# Tuning a nanobody against ribosomal protein bS18

The starting design is a nanobody that rests mainly by its CDR3 loop on small ribosomal subunit protein bS18, from bacterial candidate phyla.

Target: MKPVIESKKQAESLVFNYKDVDLLRRFMTESGQIMDRERTGLTAKQQRILERQIKRARHVALLPFVATL

Starting design: QVQLVESGGGLVQAGGSLKVSCAASGRAFSLLVLAWFRQAPGKEREFVSGINHDGSTHYADSVKGRFTISRDNTKNTVSLQMDSLKPEDTAVYYCAADYPLLIVIGDPSKYHYWGQGTQVTVSS

Structure prediction before any mutation:
């Protein structure tokens, strides 16, 4: 399975901000779960920033919390 | 949210020049990869030109040397200067954008944001 990041060089400029919901959603499943690093293709540092910004977006109602099974 | 609106299309005589522009809304313009595609009647949409977030440019062989892509991050615009136009350049020109997640800038399936298109007609 290909990760979300296809080119690490192009992705080096990515900045995760909780207001940029279109970008953040690229790294979430349809149910609203945050994808793991194998699937995102991010570095550990980028993954932590991504998760922080998604959680912030959830708190201000820009992104949904995970739906129940 | 990225919304794209093209402008500047029209009718031009062969050998002439035309500039099409695309205005982008949204807060992340400087992060985007931007591209122009075109579609003539009865043909598939084809790559024309693209520009990465770092300013590097790419051109289809059929337009190389005649077309120039540029971006202005302060005005949130991408433009395509089209010189030495030929009747076969007649098409609807589409502005496309996405975050720099893709490897192939010329693959239309990799772009999530599209404008409505602007008609360019080159008369012989």
């Amino acid at each position: 399975m290909k990760p979300v990041i296809e080119s690490k060089k192009q992705a080096e400029s990515l900045v995760f901000n909780y207001k940029d919901v279109d970008l953040l959603r690229r790294f979430m499943t349809e149910s609203g779960q945050i994808m793991d690093r194998e699937r995102t293709g991010l570095t550990a540092k980028q993954q932590r920033i991504l998760e922080r910004q998604i959680k912030r977006a959830r708190h201000v109602a820009l992104l949904p919390f995970v739906a129940t099974l | 949210q990225v919304q794209l609106v093209e402008s500047g299309g029209g009718l031009v005589q062969a050998g002439g020049s035309l500039k099409v522009s695309c205005a982008a809304s949204g807060r992340a313009f400087s992060l985007l990869v931007l591209a122009w595609f075109r579609q003539a009647p009865g043909k598939e949409r084809e790559f024309v030109s693209g520009i990465n977030h770092d300013g590097s440019t790419h051109y289809a062989d059929s337009v190389k040397g005649r077309f120039t892509i540029s971006r202005d991050n302060t005005k949130n615009t991408v433009s395509l200067q089209m010189d030495s136009l030929k009747p076969e350049d007649t098409a609807v020109y589409y502005c496309a954008a996405d975050y720099p997640l893709l490897i192939v800038i010329g693959d239309p399936s990799k772009y999530h944001y599209w404008g409505q298109g602007t008609q360019v007609t080159v008369s012989s």

Numbering is sequential along each chain. CDR3 lies against target L14, L23 and R26 and reaches E6 and S7, while CDR1 meets target K19 and D20, and CDR2 meets S13. All structures and binding changes here are computed predictions, not measurements.

Each variant is built on the reference, the best design so far, and its mutations are kept only if it becomes the new reference.

## CDR3 and the loops beside it

Binder I103 lies against target E6 and S7. How does I103->G affect binding? Predicted binding suffers, and no reliable pose emerges. Glycine removes the side chain and loosens the backbone, either of which could unsettle the loop.

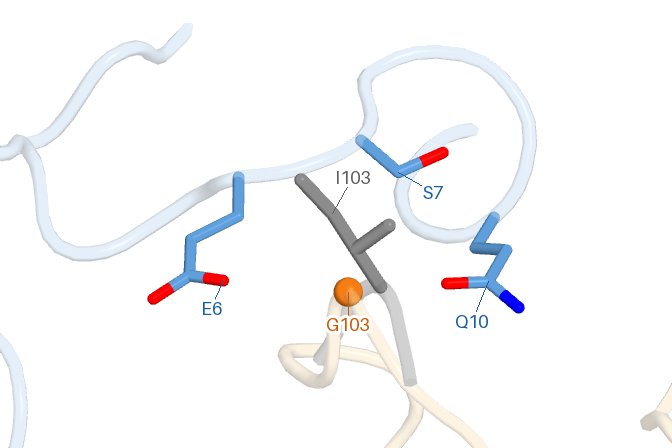
I103->G near target E6, S7 and Q10, with the old side chain gray, the new one orange and target residues blue. In every panel, a dashed line is a polar contact in that particular model; a bond that most other predictions lack is treated as absent in the text.

Binder R27 leans on target K19 and forms a salt bridge with D20, while binder L102 grazes E6 and Q10. Would R27->K/L102->H hurt the grip? Yes, it is expected to weaken, and the pose is uncertain. Lysine keeps the charge but lacks arginine's broad hydrogen-bonding head, and histidine adds polarity. Either could be responsible.

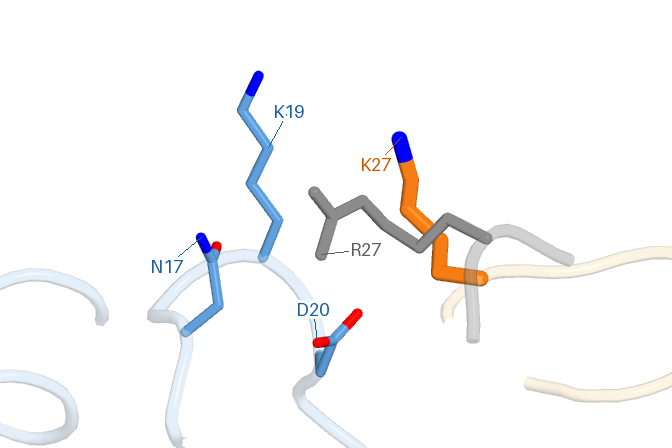
R27->K overlaid on the earlier pose, near target N17, K19 and D20.

Binder N52 only brushes target Q10, and binder L101 rests on L14 and R26. Does N52->Y/L101->F strengthen, weaken or preserve binding? It strengthens it, by this prediction, and the variant becomes the reference.

Y52 still just brushes Q10. F101 nestles among target V4, I5, L14, L23, R26 and F27, with backbone hydrogen bonds to E6 and S7, and binder Y99 gains a hydrogen bond to target D22. A ring filling this largely hydrophobic pocket is a plausible explanation, though the mutations arrive together.

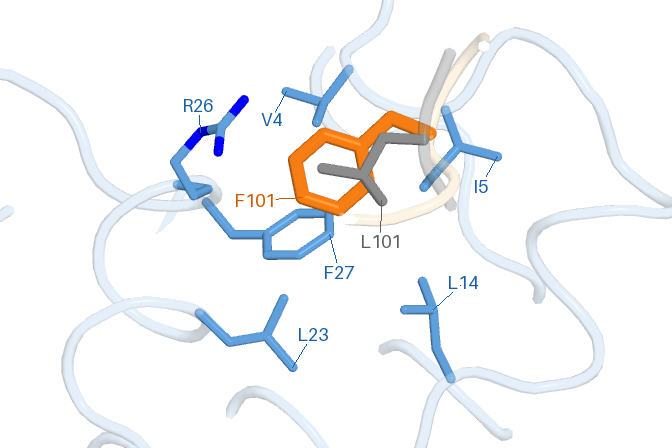
L101->F among target V4, I5, L14, L23, R26 and F27.

With binder F101 seated in that pocket, does F101->P enhance affinity? No, predicted affinity is greatly diminished, with no dependable pose. Proline has less reach and no backbone NH, so it probably compromises both packing and hydrogen bonding.

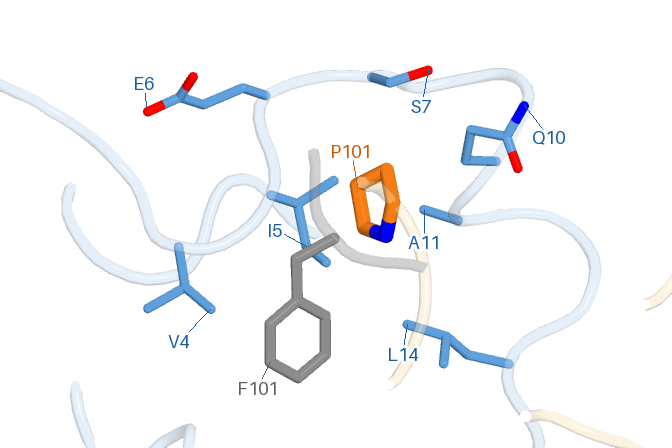
F101->P overlaid on the earlier pose, near target V4, I5, E6, S7 and L14.

## The charged contacts

Binder Y52 skims target Q10, and binder D98 forms a salt bridge with target R26. Is Y52->L/D98->N a stronger binder? No, it is modelled as far weaker and cannot be placed reliably. Asparagine keeps aspartate's shape without its charge, so a lost salt bridge is a likely cause, although leucine may contribute.

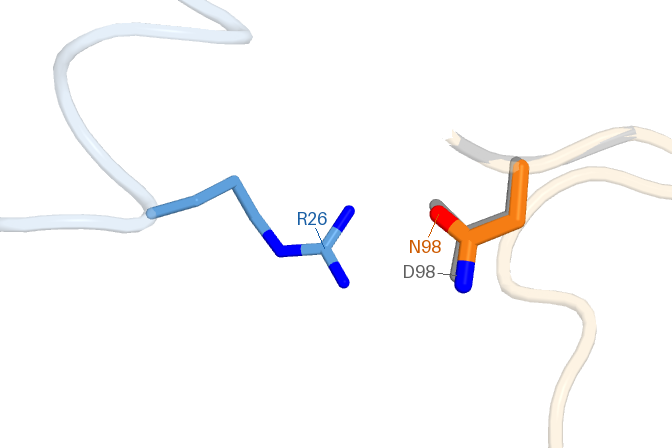
D98->N overlaid on the earlier pose, beside target R26.

Binder R27 pairs with target D20, and binder D98 with target R26. What does R27->K/D98->S do to binding? Predicted binding suffers badly, leaving the pose unresolved. Serine cannot offset arginine's charge, and lysine may fit D20 less well, but their shares cannot be separated.

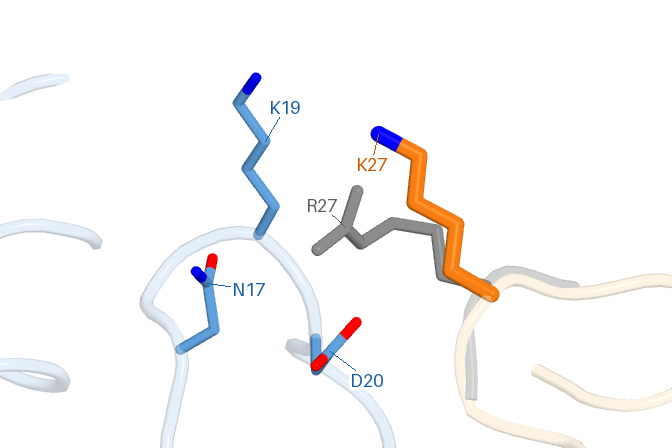
R27->K overlaid on the earlier pose, near target N17, K19 and D20.

## Around target Q10 and L14

Binder P100 sits against target Q10 and L14. Would P100->E hurt the grip? Yes, severely in the prediction, which finds no convincing pose. Glutamate brings charge beside a leucine and removes a ring that likely holds the loop in shape.

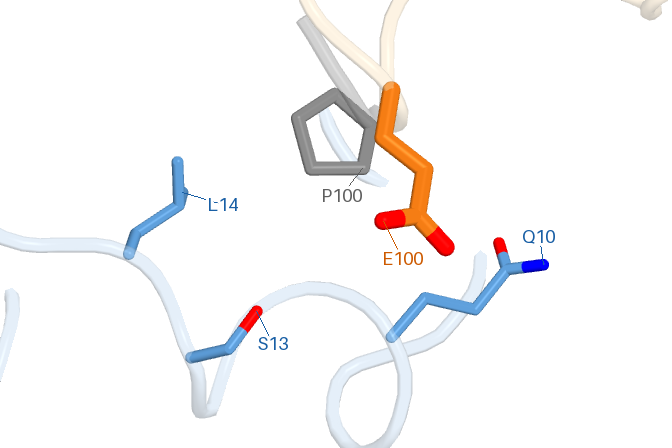
P100->E near target Q10, S13 and L14.

Binder Y52 has only its glancing contact with target Q10. Does Y52->E strengthen, weaken or preserve binding? It weakens it, by this estimate, and the pose is unreliable. So light a contact does not explain the loss; tyrosine may help support the binder's own loops.

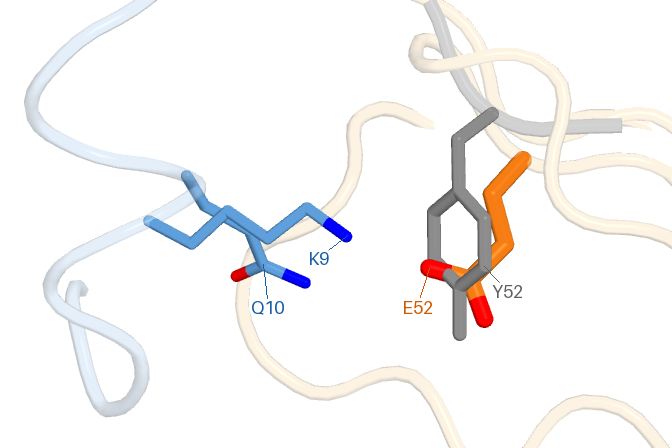
Y52->E near target K9 and Q10.

Binder F101 fills the pocket lined by target I5, L14 and F27. Does F101->M enhance affinity? No, computed affinity drops sharply, without a trustworthy pose. Methionine is hydrophobic but flexible, which suggests that shape matters here too.

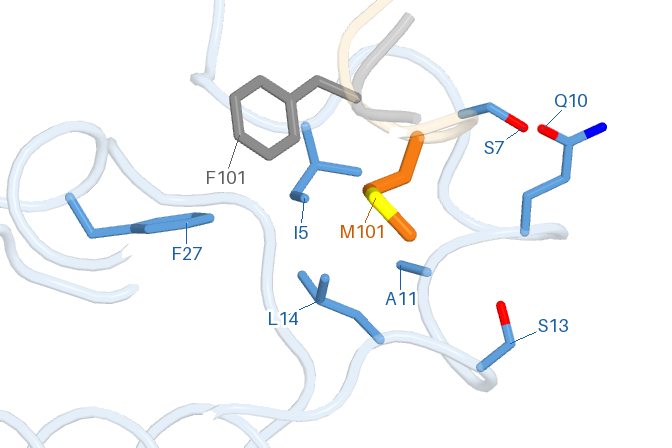
F101->M near target I5, S7, L14 and F27.

## The CDR3 face toward target D22 and R26

Binder Y99 hydrogen-bonds to target D22 and lies on L23, while binder L102 now rests on E6. Is Y99->S/L102->V a stronger binder? No, it is predicted to be much weaker, with no settled pose. Serine keeps a hydroxyl but probably cannot reach as far, and branched valine may strain the loop.

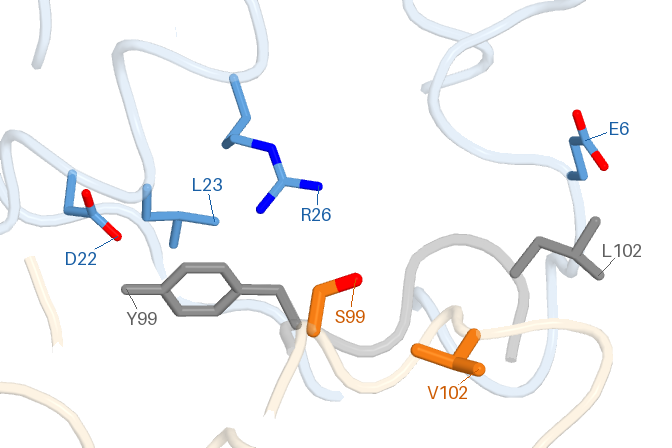
Y99->S/L102->V overlaid on the earlier pose, near target E6, D22, L23 and R26.

Binder D98 holds target R26 through a salt bridge. How does D98->E affect binding? Predicted binding suffers, even though the bridge survives.

Binder F101 picks up target Q10 and A11, and L102 picks up V4. However, binder R27 leaves K19, and the hydrogen bonds from binder H53 to S13 and Y99 to D22 disappear. The extra methylene seems to shift the whole fit.

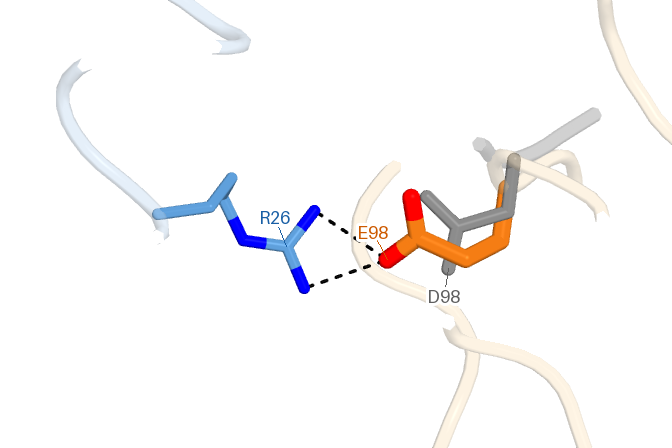
D98->E beside target R26.

Binder F101 contacts target L23 and R26 as part of its pocket. Would F101->N hurt the grip? Yes, the modelled grip is far weaker and the pose doubtful. A small polar amide is presumably a poor match for these mostly nonpolar walls.

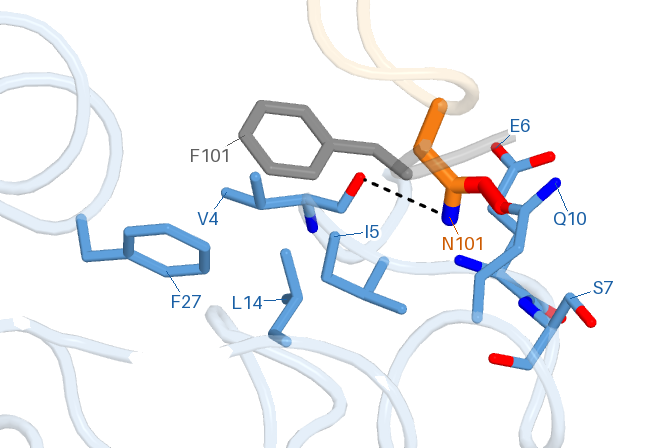
F101->N near target V4, I5, L14 and F27.

## CDR2 and CDR1

Binder H53 both touches and hydrogen-bonds to target S13. Does H53->S strengthen, weaken or preserve binding? It weakens it greatly, by this prediction, and no clear pose remains. Serine can form hydrogen bonds but is probably too short to replace the ring.

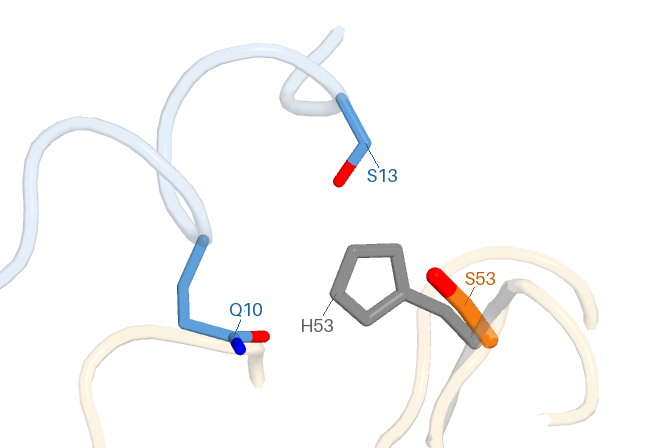
H53->S overlaid on the earlier pose, near target Q10 and S13.

Binder A28 rests against target D20. Does A28->T enhance affinity? Yes, predicted affinity is enhanced, and this variant becomes the reference. T28 still lies on D20, and binder Y99 gains contact with target L14. The larger side chain may fit more snugly, though the contacts offer no firm explanation.

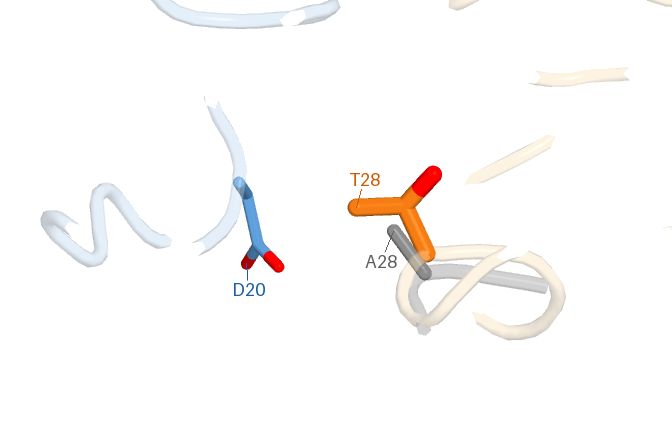
A28->T beside target D20.

## The pocket and its rim

Binder F101 occupies the pocket, and binder H112 leans on target R26. Is F101->L/H112->E a stronger binder? No, it is computed to be weaker.

L101 reaches only target I5 and R26 and lacks the backbone bonds, while E112 hardly meets R26 despite their opposite charges. Binder Y99 trades packing on L14 for packing on D22. An underfilled pocket is a likely cause, but E112 may share the blame.

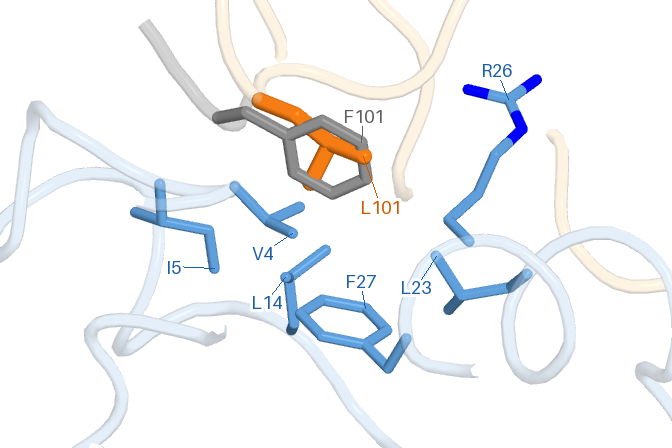
F101->L among target V4, I5, L14, L23, R26 and F27.

Binder Y99 lies on target L14 and L23 and bonds to D22, close to F101 in its pocket. What does Y99->L/F101->H do to binding? Predicted binding suffers heavily, with no credible pose. Leucine lacks the hydroxyl for D22, and histidine puts a polar ring in the pocket; either could matter.

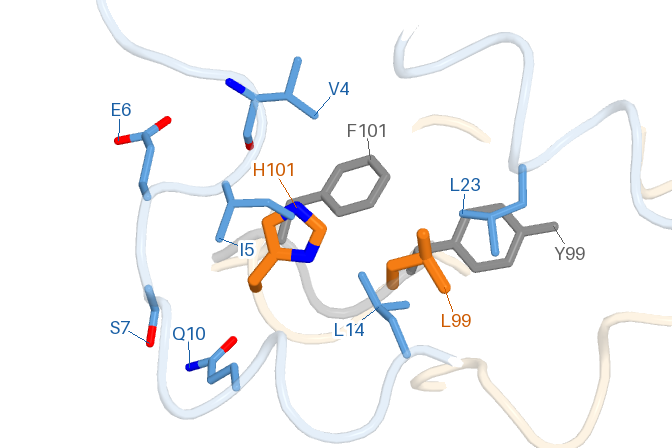
Y99->L/F101->H overlaid on the earlier pose, near target V4, I5, L14 and L23.

Binder L102 lies against target E6. Would L102->G hurt the grip? No, it is predicted to improve it, and the variant becomes the reference. G102 makes a backbone hydrogen bond to target Q10, while binder Y99 loses contact with L14. Glycine's freedom may let the backbone turn toward Q10.

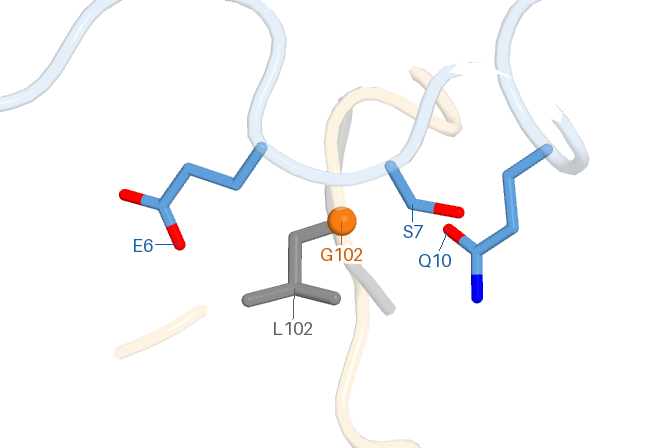
L102->G near target E6, S7 and Q10.

## What bS18 asks of a binder

The best design carries A28->T/N52->Y/L101->F/L102->G. It is predicted to bind far better than the start, with moderate confidence in its interface.

Final design: QVQLVESGGGLVQAGGSLKVSCAASGRTFSLLVLAWFRQAPGKEREFVSGIYHDGSTHYADSVKGRFTISRDNTKNTVSLQMDSLKPEDTAVYYCAADYPFGIVIGDPSKYHYWGQGTQVTVSS

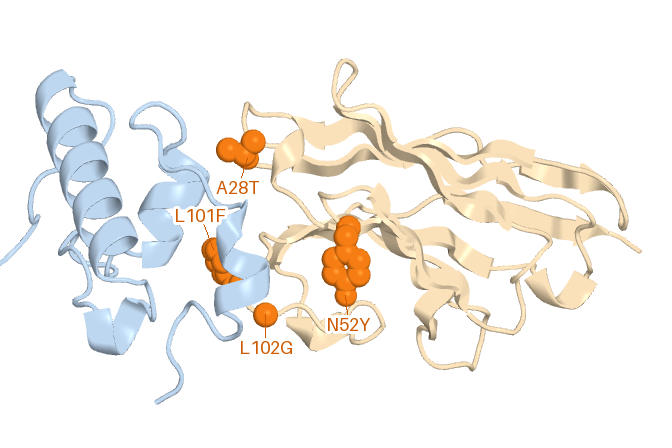
The final complex, with the target pale blue, the binder pale orange and the side chains that differ from the start as orange spheres.

The predictions favor phenylalanine at binder position 101, in the pocket formed by target V4, I5, L14, L23, R26 and F27. Around it they favor proline at 100, glycine at 102 and isoleucine at 103, with the backbone bonding to target E6, S7, Q10 and A11.

The polar contacts appear to need the right reach as well as the right chemistry: a short acid, D98, for target R26, and a hydrogen-bonding ring, H53, for target S13. Binder T28 suits target D20, and Y52 is preferred to glutamate for unclear reasons. Binder R27 and Y99, facing target D20 and D22, look worth keeping, though neither is changed alone. Binder Y113 also bonds to target D22 and R26, and K110 pairs with E6, but both are untested.

The predictions argue against polar, flexible or proline replacements at binder 101, acids at 52 or 100, a shorter side chain at 53, glycine at 103, and lengthening or neutralizing the acid at 98.